# Reading an antibody–cupin interface through its mutants

The antibody Fv discussed here covers a loop-rich surface of a cupin from Pseudomonadota. It includes an acidic stretch toward the N terminus, a turn of prolines and glycines, a loop toward the C terminus and parts of the adjoining strands.

Target: MRKSIRSRTFLTGAAALTLLVTTSSPVLADDGAAVEVLRTEELPGIPGKEAVMLTVTYPPGGSSMPHRHDAHVFVYVLEGSVVMQVDGEEPVTLRRGQTFHEKPSDVHRRSANASGTEPAKFLVFIVKDKGAPVSRPAE

Starting Fv: VH: QVQLQESGPGLVKPSQTLSLTCSFSGFSLDYSNVAVGWIRQPSGKGLEWLAYIFYDDEKNYNPSLKSRLTISKDTSKNQVSLKITSVTAADTAVYFCAKGNRARIHYWGQGTLVTVSS VL: DIQMTQSTSSLSASVGDRVTITCRASQRINKNVAWYQQKPGKAVKLLIPYTSWLRSGVPSRFSGSGSGTDYTLTISSLQQEDFATYFCQQSHLEVLTFGQGTKLEIK

Predicted structure:
């Protein structure tokens, strides 16, 4: 059984490219969020799809620009708190142990550390088309 | 290619109001965690943060200067303005427009010199 | 107000040197320190948004560290383009204050 290579990518220098394999995603983290891909797997029972698990850490006050995934995205908060909002819905603040879901059609309007003084970290689980980027700019 | 361009009077007399405008491009001030603000630097001295504003009109001011500062925006023109009332020679500085968040500054303009002199 | 003190206003060094610039806060700031580079005629650059986190596109010879009240910026092998003024900045409690700057000059 081939285990996925655990990549610990800290955003040092050019590490913004590890933020999901394309330069079209550099607008996701002005501060250079730490992104660590934990696992990528093909899904044999779901042809054409793959799953990615990763973590995102925001520094205090950090955020991503509006983006979309064209995928099902599940969030689980590991540390601190984050504000999550999709277009057309009210923002929610998620604390450790709380979850969030994005549908393929959703535009993720707000993704931000809720704290100006403490870092925040969350797990992201994505079911997407093989070879598609994990995210792209909303506009 | 985020760009910020400051525009100001160059010279202002004491007791008058200093007005500055920042025109920016490469982003829109229409997202909740992106702000445009102002920092100044007197000649040969350090940097002093003045204010920032978000698209929803949330504002934050340097507490030591707050009574003299007004920040505002015109989203349709991609502009942010700062007014400083009752200026003195201590307000002589290079004024920078900046894009950032609540904690730090990601992009700075080149700055515009404002001199307060009679 | 939280004061940021850079005790060294000017520092002379040669290409290839390891350089450390220090910054002290007047109270604990929970690692909420950023570092900036300012060169004449150039826009100010953010190097490190949060203590040790290197911004994308900043060379790996730059690093940051610290906790409590004491923070440092280190350049492991100084390059010609690194001669500039460096500022620390704190953002604890969402009030931004800067150190006085440390000018790094060619020896």

The structures are computer models, and every binding effect is predicted from them rather than measured. Binder residues carry H: or L: for the heavy or light chain, target residues have no prefix, and numbering is sequential along each chain. Each mutant is made from, and compared with, the best design so far, called the incumbent.

## CDR-H1 and R109

Here's what H:Y31S does to this binder: it leaves predicted affinity about the same. The tyrosine rests against target R109, whereas serine finds no lasting partner. Losing the ring costs little, which suggests that this contact is dispensable in the starting pose. The incumbent keeps H:Y31.

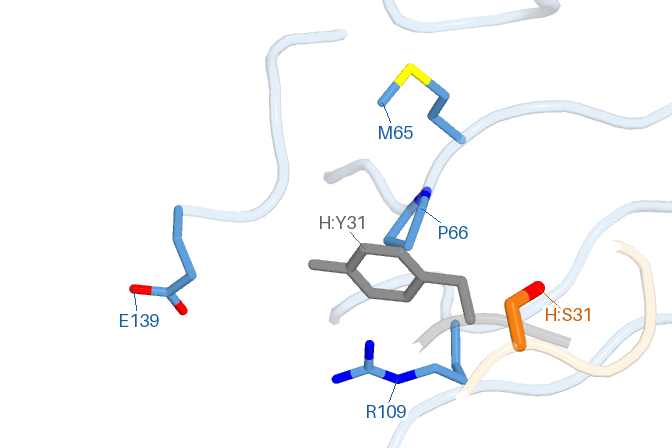
H:Y31S near M65, P66, R109 and E139, with the old side chain gray, the new one orange and target residues blue. In every panel, a dashed line is a polar contact in that particular model; some don't hold up in repeat predictions, and the text doesn't count them.

## The proline–glycine turn

Assuming the binder acquires L:Y50N, the complex is expected to be far less stable. This CDR-L2 tyrosine lies against P59 and P60, and with asparagine the Fv cannot be placed reliably on the target. Aromatic faces pair well with proline rings, and a small polar amide probably cannot replace that surface. The tyrosine stays.

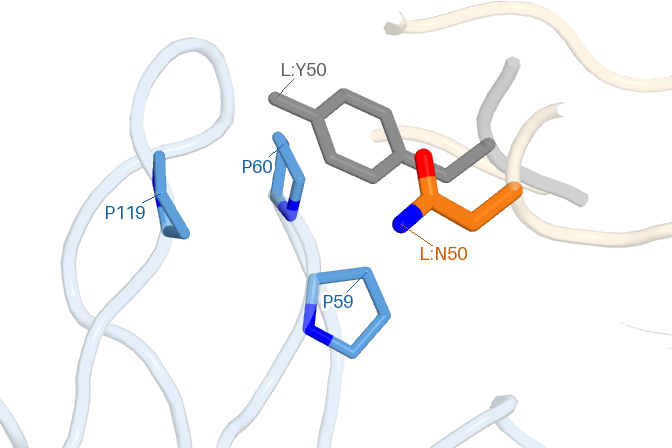
L:Y50N beside target P59, P60 and P119.

Swap in H:R104E and the Fv ends up a far weaker predicted binder. The CDR-H3 arginine leans on D31 and P59, forms a salt bridge with D31 and hydrogen bonds to the P60 backbone. The mutant yields no trustworthy pose and is dropped. Glutamate cannot donate that hydrogen bond and would bring negative charge toward D31, either of which could explain the loss.

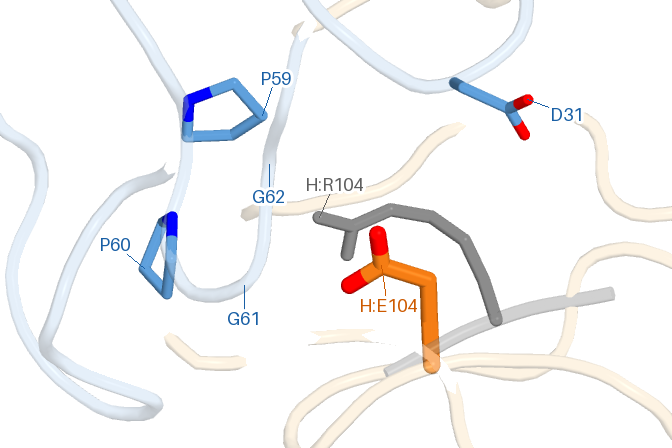
H:R104E with target D31 and the P59–G62 turn.

The complex bearing H:N101S is predicted to be much looser than the incumbent's. H:N101, also in CDR-H3, hydrogen bonds to D31 and the G61 backbone while sitting against G61. With serine, the binding geometry is uncertain. Serine is polar too, but may be too short to fill the space beside the turn. It is not kept.

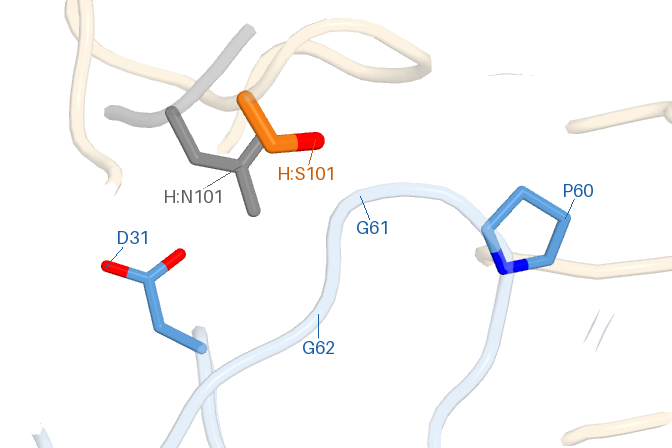
H:N101S near target D31, P60, G61 and G62.

Following H:N101D, modelled binding is enhanced. Aspartate stays against G61 but gives up the asparagine's hydrogen bonds, and the pose shifts. The H:K99–D30 and H:R104–D31 salt bridges disappear, along with H:R104's packing against D31. In exchange, L:P49 meets L28, L:Y50 reaches P119 and L:S52 hydrogen bonds to S25.

Aspartate preserves asparagine's size and shape, which serine does not. The gain plausibly comes from reseating the Fv, since the mutated residue adds no contact itself. This mutant becomes the incumbent.

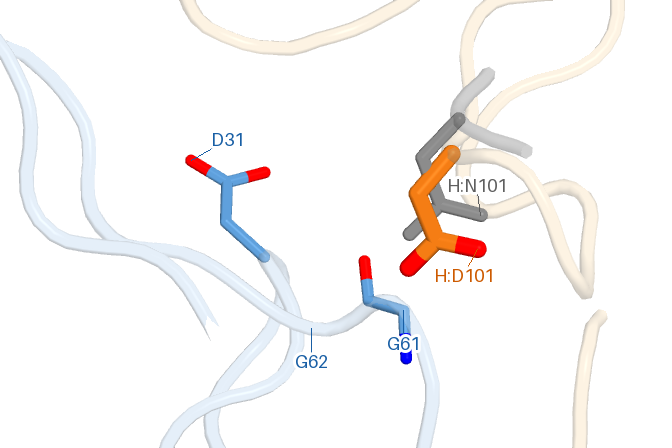
H:N101D near target D31, G61 and G62.

## The N-terminal stretch

Here's what L:L54W does: it sharply lowers predicted affinity. The CDR-L2 leucine holds L28 through a hydrogen bond between backbones. Tryptophan keeps that, bonds likewise to P26 and lies against V27, while L:W53 gains A34 and L:E94 gains G116.

However, L:Y50 and L:W53 both lose P119, and L:R55 loses its hydrogen bond to the D30 backbone. Accommodating the bulky ring seems to cost the neighbours more than the new contacts repay, so leucine stays.

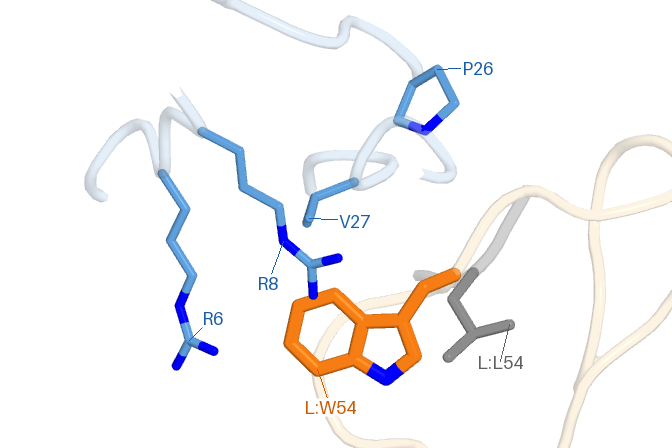
L:L54W with target R6, R8, P26 and V27.

If the binder acquires H:K99L, the modelled complex is much less stable. In the incumbent's shifted pose, this CDR-H3 lysine forms a salt bridge with D31. Leucine leaves no convincing placement to inspect, but the likely problem is the loss of a positive partner for the acidic stretch. Lysine is retained.

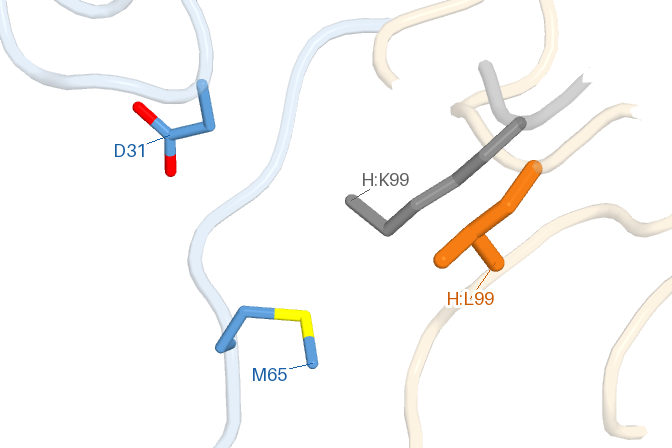
H:K99L with target D31 and M65.

Swap in H:D101Y together with L:S56M and you get a far weaker predicted binder. In the incumbent, H:D101 sits against G61 and the backbone of L:S56, in CDR-L2, hydrogen bonds to that of L28. The double mutant has no dependable pose. Tyrosine may crowd the glycine turn, but the effects of the two mutations cannot be separated, and neither is kept.

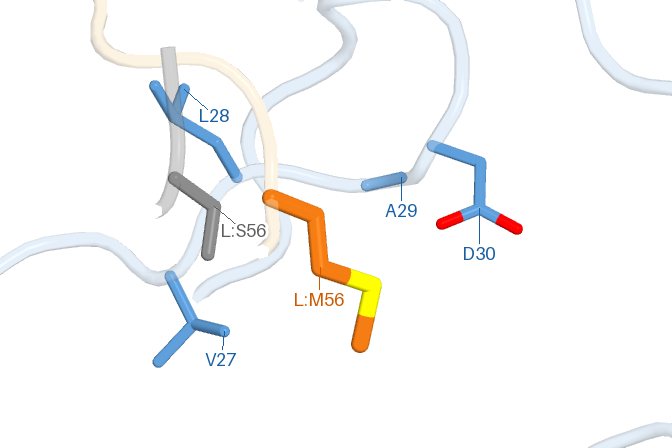
L:S56M beside target V27, L28, A29 and D30.

With L:S56L, the complex is expected to be looser than the incumbent's. Leucine preserves the backbone bond to L28 and adds contact with A29, but L:R55 again loses its hydrogen bond to the D30 backbone. As at L:L54, a larger hydrophobic side chain appears to disturb the adjacent arginine. Serine stays.

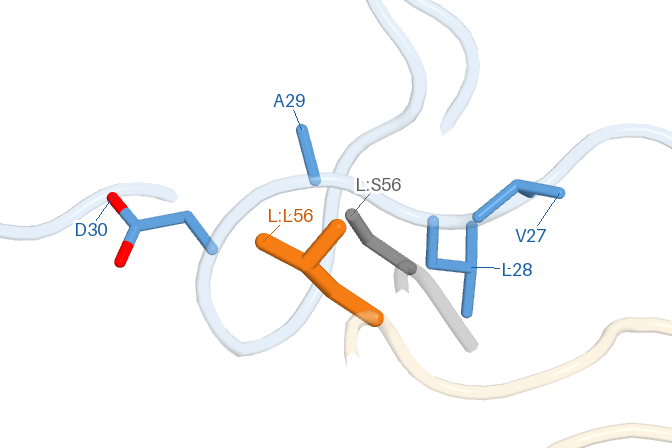
L:S56L beside target V27, L28, A29 and D30.

## The heavy chain and the strands

Following H:S32I and H:N60R together, predicted binding is enhanced. In CDR-H1, H:S32 touches M65, whereas isoleucine settles against V83, R110 and A112 and makes a backbone hydrogen bond to S63. Next door, H:N33 gains hydrogen bonds to the backbones of G61, G62 and N113, although H:Y55 loses its bond to R110.

The CDR-H2 position has no persistent target contact as either H:N60 or H:R60. That makes the isoleucine's nonpolar packing on the strands the likelier explanation, but neither mutation is tested alone. Both pass into the new incumbent.

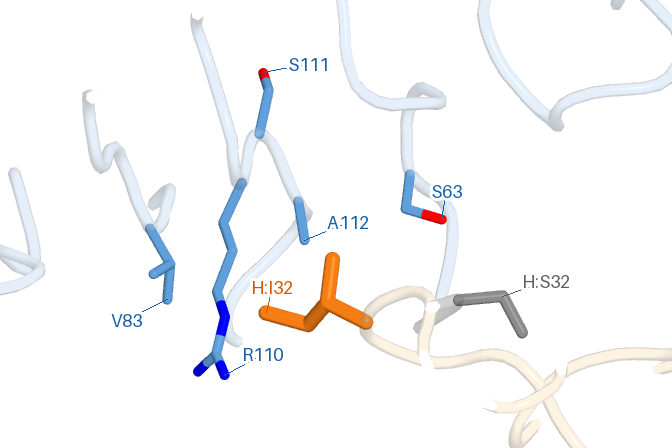
H:S32I with target S63, V83 and R110–A112, the old binder laid onto the new pose.

## The light chain and the T117 loop

Here's what L:L93T does: it raises predicted affinity. The CDR-L3 leucine only grazes T117, and threonine has no regular target contact. Elsewhere, L:R55 gains packing against D30, while L:N30 loses its hydrogen bond to the T117 backbone. These contacts do not clearly explain the improvement. The threonine is carried forward.

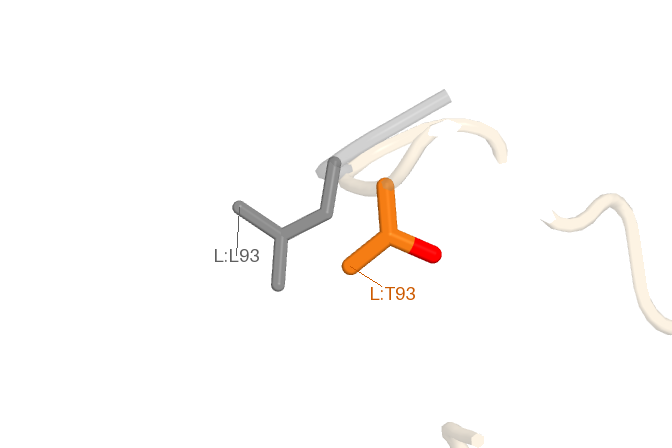
L:L93T, with no target residue close enough to be drawn.

Assuming the binder acquires L:N32S, the complex is predicted to be less stable. This CDR-L1 asparagine rests against T117 and hydrogen bonds to its backbone. Serine does neither, presumably for lack of reach, and a new contact between L:W53 and Y58 does not make up the difference. Asparagine stays.

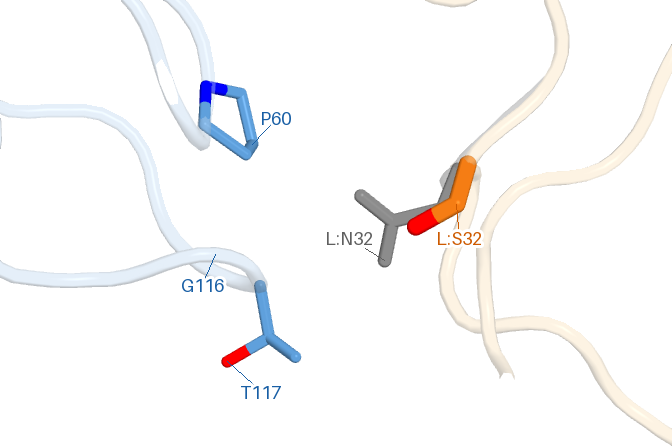
L:N32S near target P60, G116 and T117.

## CDR-H1 and CDR-L2

Swap in H:I32A with L:R55T and the Fv ends up a much weaker binder in the model. Alanine keeps R110 but loses V83, A112 and the bond to S63, and H:N33 loses its bonds to G61, G62 and N113. L:R55 grips D30 through packing, a salt bridge and a hydrogen bond to its backbone, whereas threonine merely brushes V27, L28 and D30.

New contacts of H:N33 with S63, H:Y107 with D30 and L:W53 with Y58 fail to compensate. Both shortened side chains lose interactions, so the cost cannot be assigned to either alone. The incumbent stands.

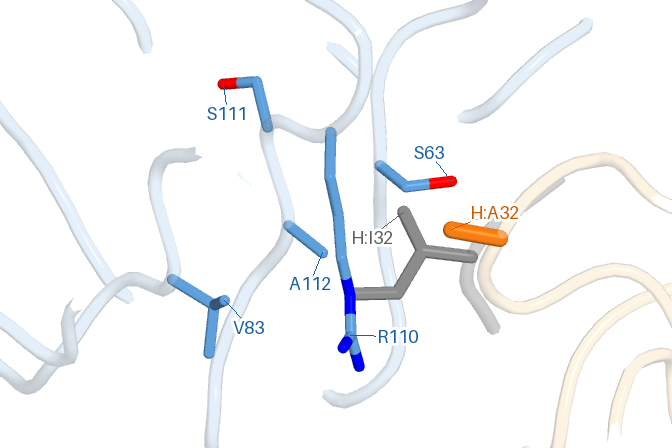
H:I32A with target S63, V83 and R110–A112.

The complex bearing L:W53S is computed to be far looser than the incumbent's. The tryptophan spans S25, P26, L28, T57, P59 and P119, of which serine retains only L28. L:Y50 picks up P59, but the L:S52–S25 hydrogen bond goes, as does the packing of L:N32 on T117 and L:R55 on D30. The broad indole probably anchors the light chain across separate target segments, and it stays.

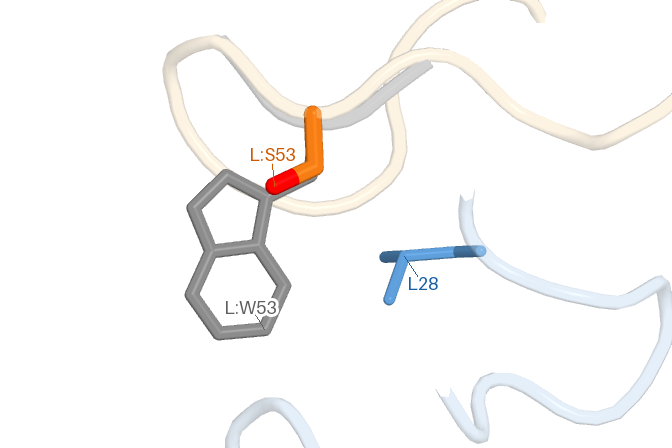
L:W53S beside target L28, the old binder laid onto the new pose.

## The whole interface

The best design combines H:S32I, H:N60R, H:N101D and L:L93T. It is predicted to bind far better than the starting Fv, and its interface is modelled with confidence.

Best Fv: VH: QVQLQESGPGLVKPSQTLSLTCSFSGFSLDYINVAVGWIRQPSGKGLEWLAYIFYDDEKRYNPSLKSRLTISKDTSKNQVSLKITSVTAADTAVYFCAKGDRARIHYWGQGTLVTVSS VL: DIQMTQSTSSLSASVGDRVTITCRASQRINKNVAWYQQKPGKAVKLLIPYTSWLRSGVPSRFSGSGSGTDYTLTISSLQQEDFATYFCQQSHTEVLTFGQGTKLEIK

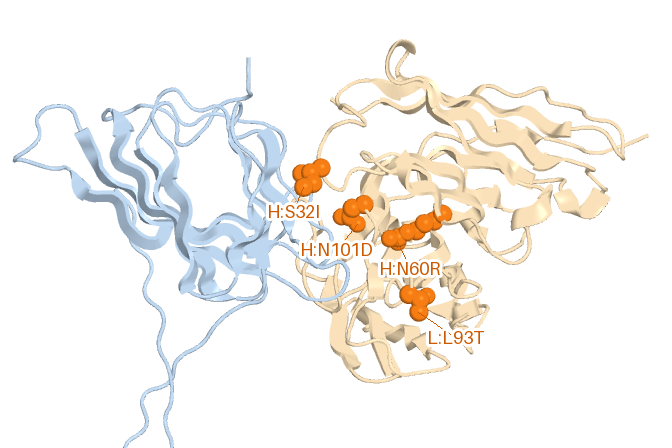
The whole final complex, with the target pale blue, the binder pale orange and side chains that differ from the start as orange spheres.

Against this target, the predictions favor aromatic side chains at L:Y50 and L:W53 to cover the prolines, and an amide at L:N32 that reaches the T117 backbone. Beside G61 they favor H:D101, ahead of asparagine and well ahead of serine. They also support a branched hydrophobe at H:I32 against the strands and an arginine at L:R55 facing D30, though that evidence comes from paired mutations.

Keep H:K99 and H:R104 basic, since the replacements tried are very costly, even though their salt bridges vary from model to model. Avoid shrinking the anchoring side chains or adding hydrophobic bulk at L:L54 and L:S56, where the backbone already pairs with L28. Larger residues there gain local contacts while their neighbours lose others, and predicted binding falls.